# Shaping a minibinder against 6-pyruvoyl tetrahydrobiopterin synthase

An arginine on a loop near the start of the target chain meets acidic and basic binder side chains at once. It belongs to 6-pyruvoyl tetrahydrobiopterin synthase, at a site that mixes charged residues, small nonpolar ones and exposed backbone. The binder is a helical protein of 83 residues.

Target sequence: MSAAGDLRRRARLSRLVSFSASHRLHSPSLSDEENLRVFGKCNNPNGHGHNYKVVVTVHGEIDPVTGMVMNLTDLKEYMEEAIMKPLDHKNLDLDVPYFADAVSTTENVAVYIWESLQKLLPVGALYKVKVFETDNNIVVYKGE

Starting binder: SRDQRELLAAIAAFRDVVDRMDSLTTSEIYEVAYELLEAMRRFFRPRNPALYEELSDRFQALVRARDKRKLRKILDRIERLAQ

All structures and changes in binding described here are computed, with none measured. Each step makes replacements in the parent, the best design so far.

## Step 1: R41K+R64W

Binder R41, on helix 2, forms salt bridges with target E61 and D63. Binder R64, on helix 3, hydrogen-bonds to the backbone of target L121 and rests against V123. The variant comes out far behind in the prediction, and the parent stays. No reliable bound arrangement emerges, and the two replacements cannot be judged separately.

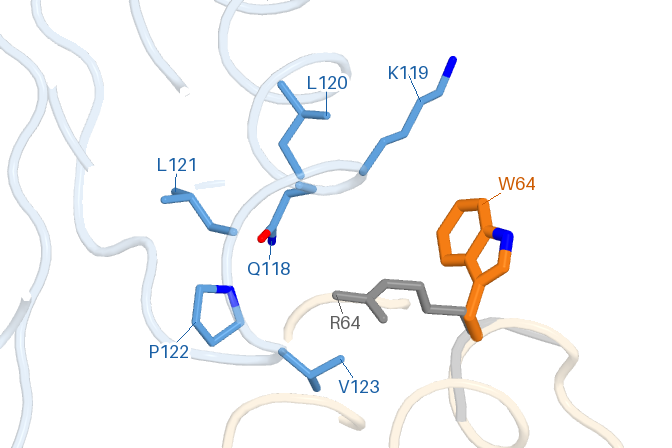
R64W laid onto the parent's pose near target L121, P122 and V123, with the old side chain gray, the new one orange and target residues blue. Here and below, any dashes link polar atoms that lie close in one sampled model; a bond that most other predictions lack is treated as absent in the text.

## Step 2: R64P

Proline replaces the arginine that touches target L121 and V123. The prediction puts it far behind, so R64 stays. Its placement is uncertain, but proline cannot donate arginine's hydrogen bond and may also distort helix 3.

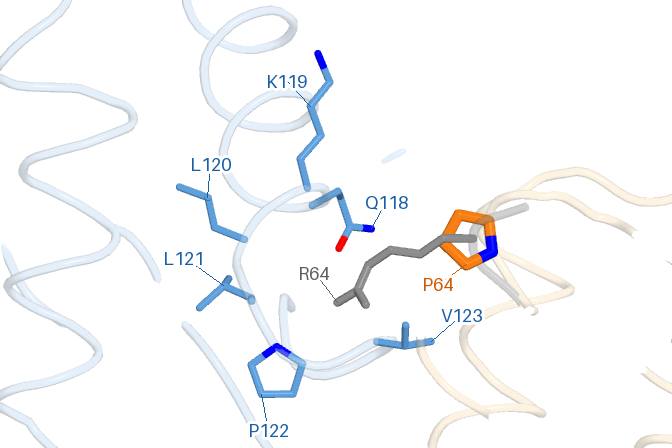
R64P laid onto the parent's pose beside target L121, P122 and V123.

## Step 3: R2N+E35W

Binder R2, on helix 1, hydrogen-bonds to the backbone of target D6 and lies against the like-charged R8. Binder E35, on helix 2, forms a salt bridge with target R10. This pair comes out ahead in the prediction and becomes the parent.

N2 only grazes target R8 and W35 has no lasting target contact, while binder Y34 gains packing against target H59. The benefit may be indirect, and this step alone cannot assign it to either replacement.

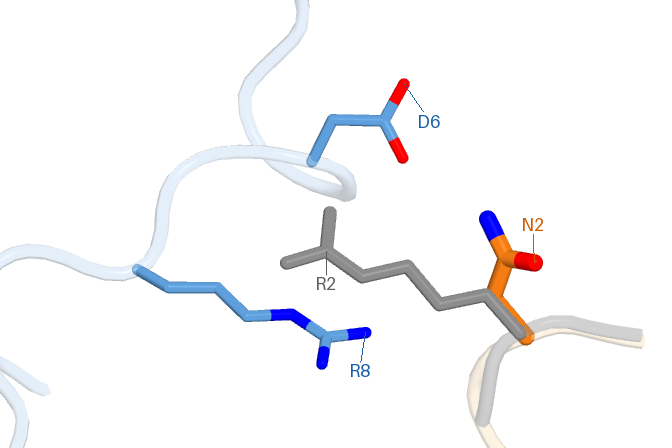
R2N beside target D6 and R8.

## Step 4: E6D+R41M

Binder E6, on helix 1, pairs with target R8, while binder R41 pairs with target E61 and D63. The variant falls behind in the prediction and is dropped. Binder D6 keeps the salt bridge, but M41 only brushes target D63. Losing a positive charge beside an acidic patch is a plausible cause, although both replacements could contribute.

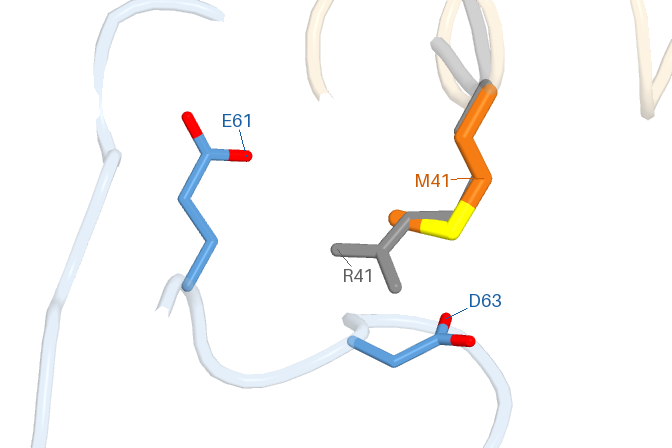
R41M facing target E61 and D63.

## Step 5: N2R

Binder N2, in faint contact with target R8, returns to arginine. This comes out ahead in the prediction and is carried forward. R2 again bonds to the backbone of target D6 and lies along R8, contacts that apparently outweigh the repulsion between like charges.

The parent now differs from the start only by E35W, so that replacement is favorable in itself. Direct contacts do not explain why.

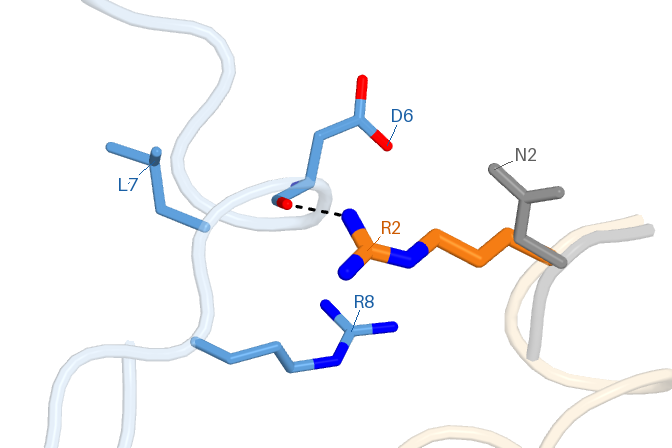
N2R near target D6, L7 and R8.

## Step 6: Q60F

Binder Q60, on helix 3, sits against target V123 and hydrogen-bonds to its backbone. Phenylalanine lands far behind in the prediction, and Q60 is retained. There is no dependable structure to inspect. The ring cannot make glutamine's hydrogen bond and may be too bulky here.

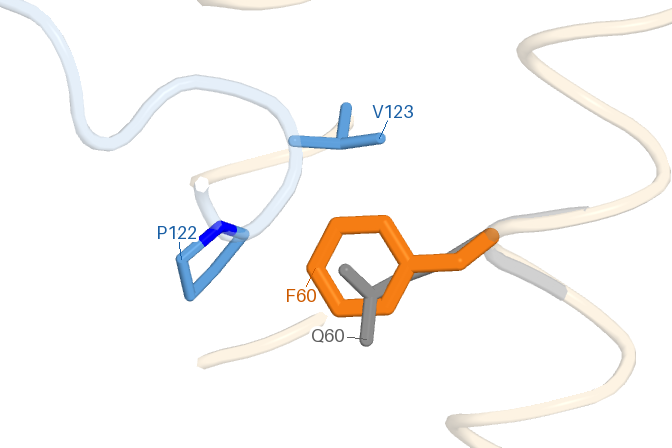
Q60F laid onto the parent's pose next to target P122 and V123.

## Step 7: Y34Q

Binder Y34, on helix 2, covers target H59, G60, G124 and A125 and hydrogen-bonds to the H59 backbone. Glutamine comes out about level in the prediction, leaving the parent unchanged.

Q34 bonds to target R10 and the backbones of H59 and G124, but keeps packing only against G124. Binder S27 also loses its bond to target G143. The new polar contacts seem to offset these losses.

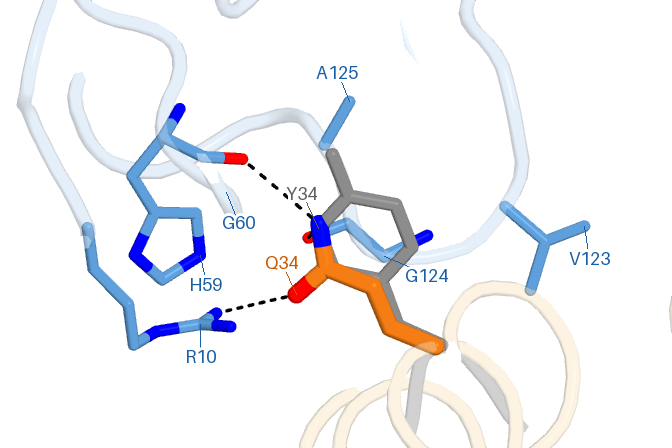
Y34Q among target R10, H59, G60, G124 and A125.

## Step 8: E38K

Binder E38, on helix 2, forms a salt bridge with target R10 and bonds to the backbone of E61, despite that residue's negative charge. Reversing the charge leaves the variant far behind in the prediction, so E38 stays.

K38 merely rests against target E61. Binder Y34 switches its backbone bond from target H59 to E61, and binder R2 loses its hold on target D6 and R8. The acid probably helps position a wider stretch of the interface.

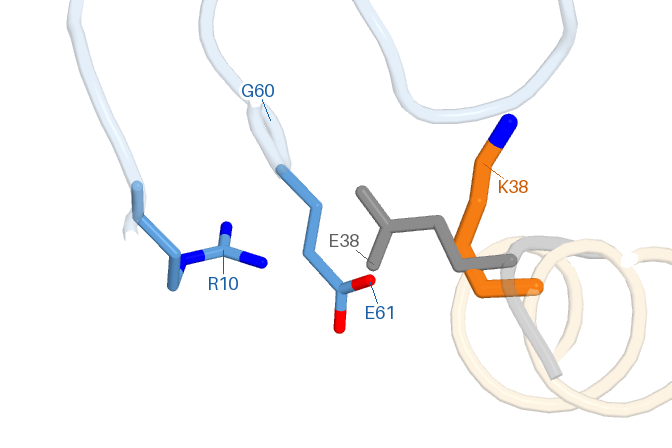
E38K beside target R10, G60 and E61.

## Step 9: Y34F

This replacement removes the hydroxyl from the tyrosine that bonds to the backbone of target H59. The prediction is roughly a tie, and the parent keeps Y34. F34 still covers target H59, G60, G124 and A125, suggesting that the hydroxyl adds little when the ring is in place.

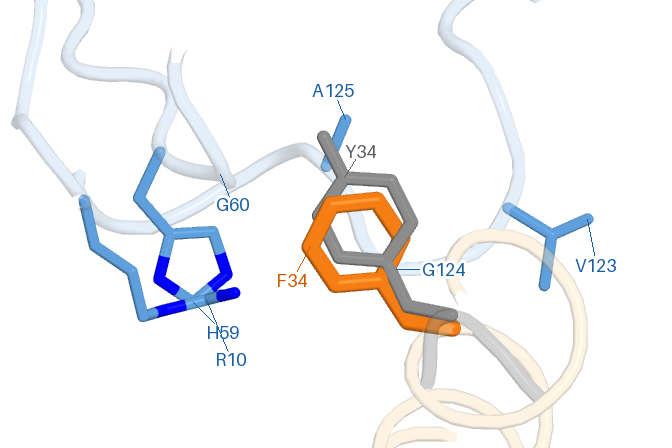
Y34F against target H59, G60, G124 and A125.

## Step 10: R42Q

Binder R42, on helix 2, lies against target R8 and forms a salt bridge with E61. Glutamine comes out far behind in the prediction and is discarded. Q42 hydrogen-bonds to both residues and still rests on R8, but the charge pairing is gone, and binder R41 loses its salt bridge with target D63. Neutral hydrogen bonds appear to be a poor substitute at this acidic patch.

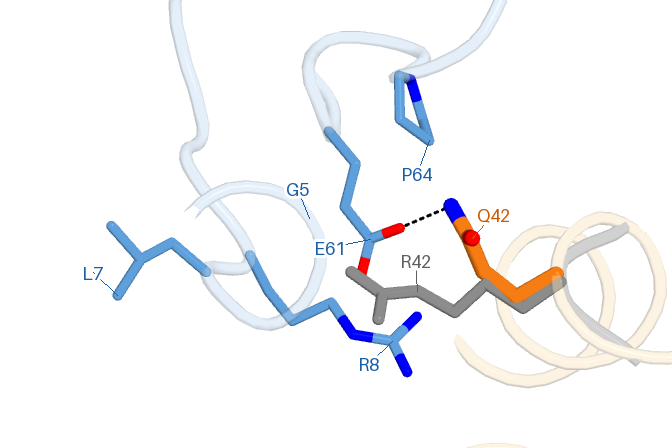
R42Q near target R8 and E61.

## Step 11: Y34T+Q60R

Binder Y34 covers the patch around target H59 and G124, while binder Q60 bonds to the backbone of target V123. Together the replacements fall far behind in the prediction, and neither is kept. No trustworthy pose results. Threonine may be too short, or arginine may fit poorly, but their effects cannot be separated.

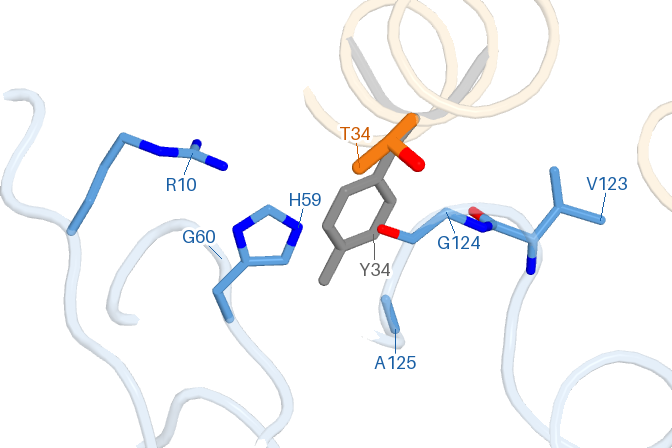
Y34T laid onto the parent's pose near target H59, G60, G124 and A125.

## Step 12: Y34K

Lysine takes the place of the ring lying across target H59, G60, G124 and A125. The prediction places it far behind, and Y34 remains. K34 bonds to H59 and touches H59 and G124, but brings a positive charge close to target R10. Since neutral glutamine and phenylalanine are tolerated, repulsion is the likely problem.

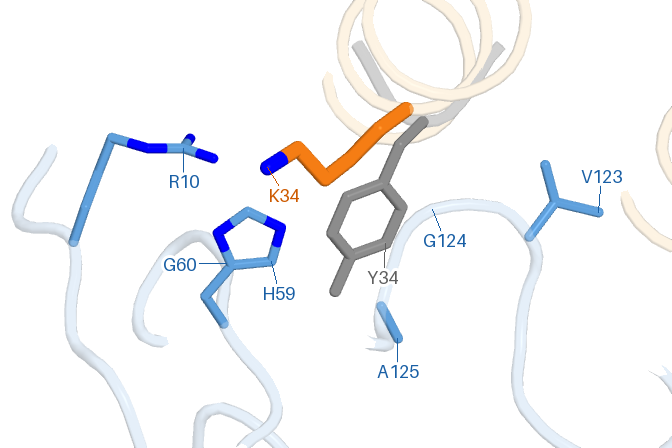
Y34K beside target R10, H59 and G124.

## Step 13: S27N

Binder S27, on helix 2, hydrogen-bonds to the backbone of G143 near the end of the target chain. Asparagine comes out ahead in the prediction and joins the parent. N27 bonds to the backbone of target K142 instead, perhaps because its longer side chain reaches a better hydrogen-bond geometry there.

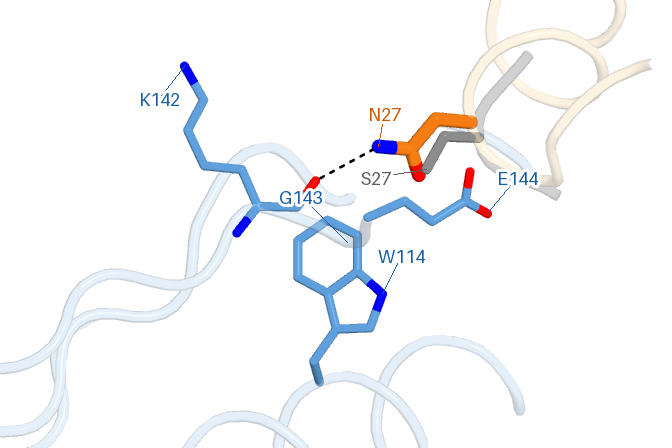
S27N near target W114, K142, G143 and E144.

## Step 14: N27Y

Tyrosine replaces the asparagine bonded to the backbone of target K142. The variant finishes behind in the prediction, so N27 stays. Y27 leans against target E144 without a backbone bond. Serine and asparagine both make such a bond, and packing alone seems not to match asparagine's.

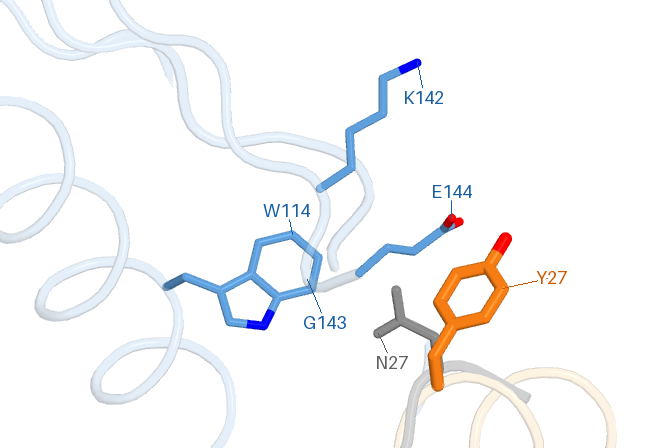
N27Y near target W114, K142, G143 and E144.

## Step 15: Q60T

A short, branched side chain replaces the glutamine that holds target V123. It comes out far behind in the prediction and is set aside. T60 hardly reaches V123. Taken with Q60F, this suggests that the position needs both reach and a hydrogen-bonding tip.

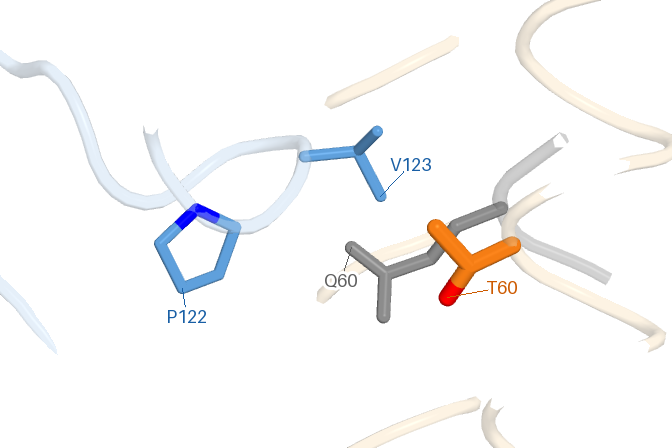
Q60T beside target P122 and V123.

## Step 16: E6D

Binder E6, paired with target R8, is shortened by one carbon. The prediction is essentially unchanged, and the parent keeps E6. Aspartate preserves the salt bridge, so charge seems to matter more than length. This also points to R41M as the cause of the loss in step 4, although the parent there is different.

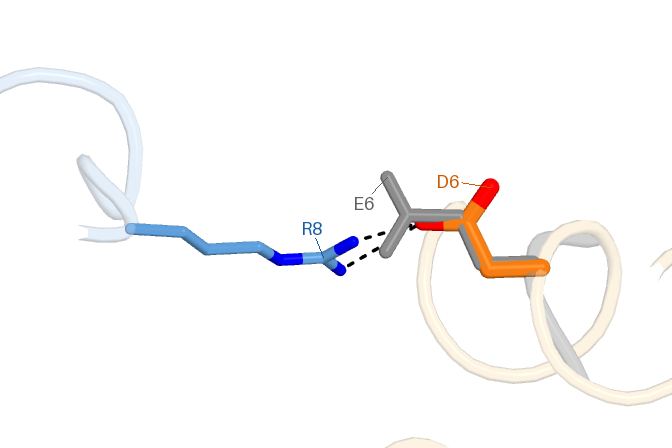
E6D facing target R8.

## What the target wants from a binder

The best design carries S27N+E35W. It comes out far ahead of the start in the prediction, with a confidently modelled interface.

Final binder: SRDQRELLAAIAAFRDVVDRMDSLTTNEIYEVAYWLLEAMRRFFRPRNPALYEELSDRFQALVRARDKRKLRKILDRIERLAQ

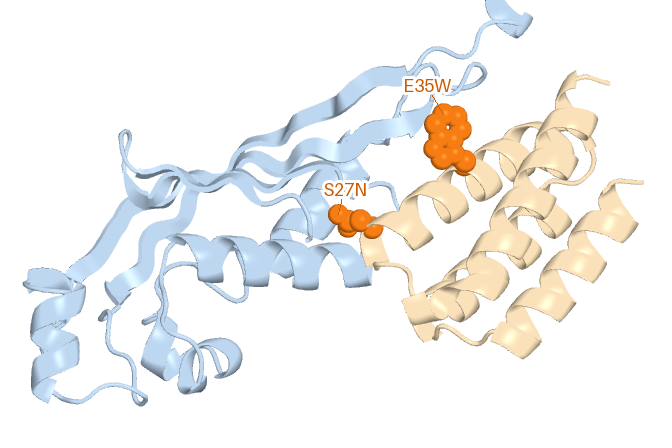
The whole final complex, with the target pale blue, the binder pale orange and the side chains that differ from the start as orange spheres.

The predictions favor matched charges along binder helix 2: an acid at 38 for target R10, arginine at 42 for target E61, and probably arginine at 41 for target D63. Binder R45 also pairs with D63, and binder Y30 lies against target Q118, V123 and G124, but neither is tested.

They also favor side chains that reach exposed target backbone: binder R2 to target D6, N27 to K142, Q60 to V123 and R64 to L121. Binder position 34 accepts tyrosine, phenylalanine or glutamine, and position 6 accepts either acid. Tryptophan is preferred to glutamate at 35, despite having no steady target contact.

The choices predicted to weaken binding, and so best avoided, are lysine at 34 or 38, glutamine in place of the charge at 42, phenylalanine or threonine at 60, proline at 64, and tyrosine in place of asparagine at 27.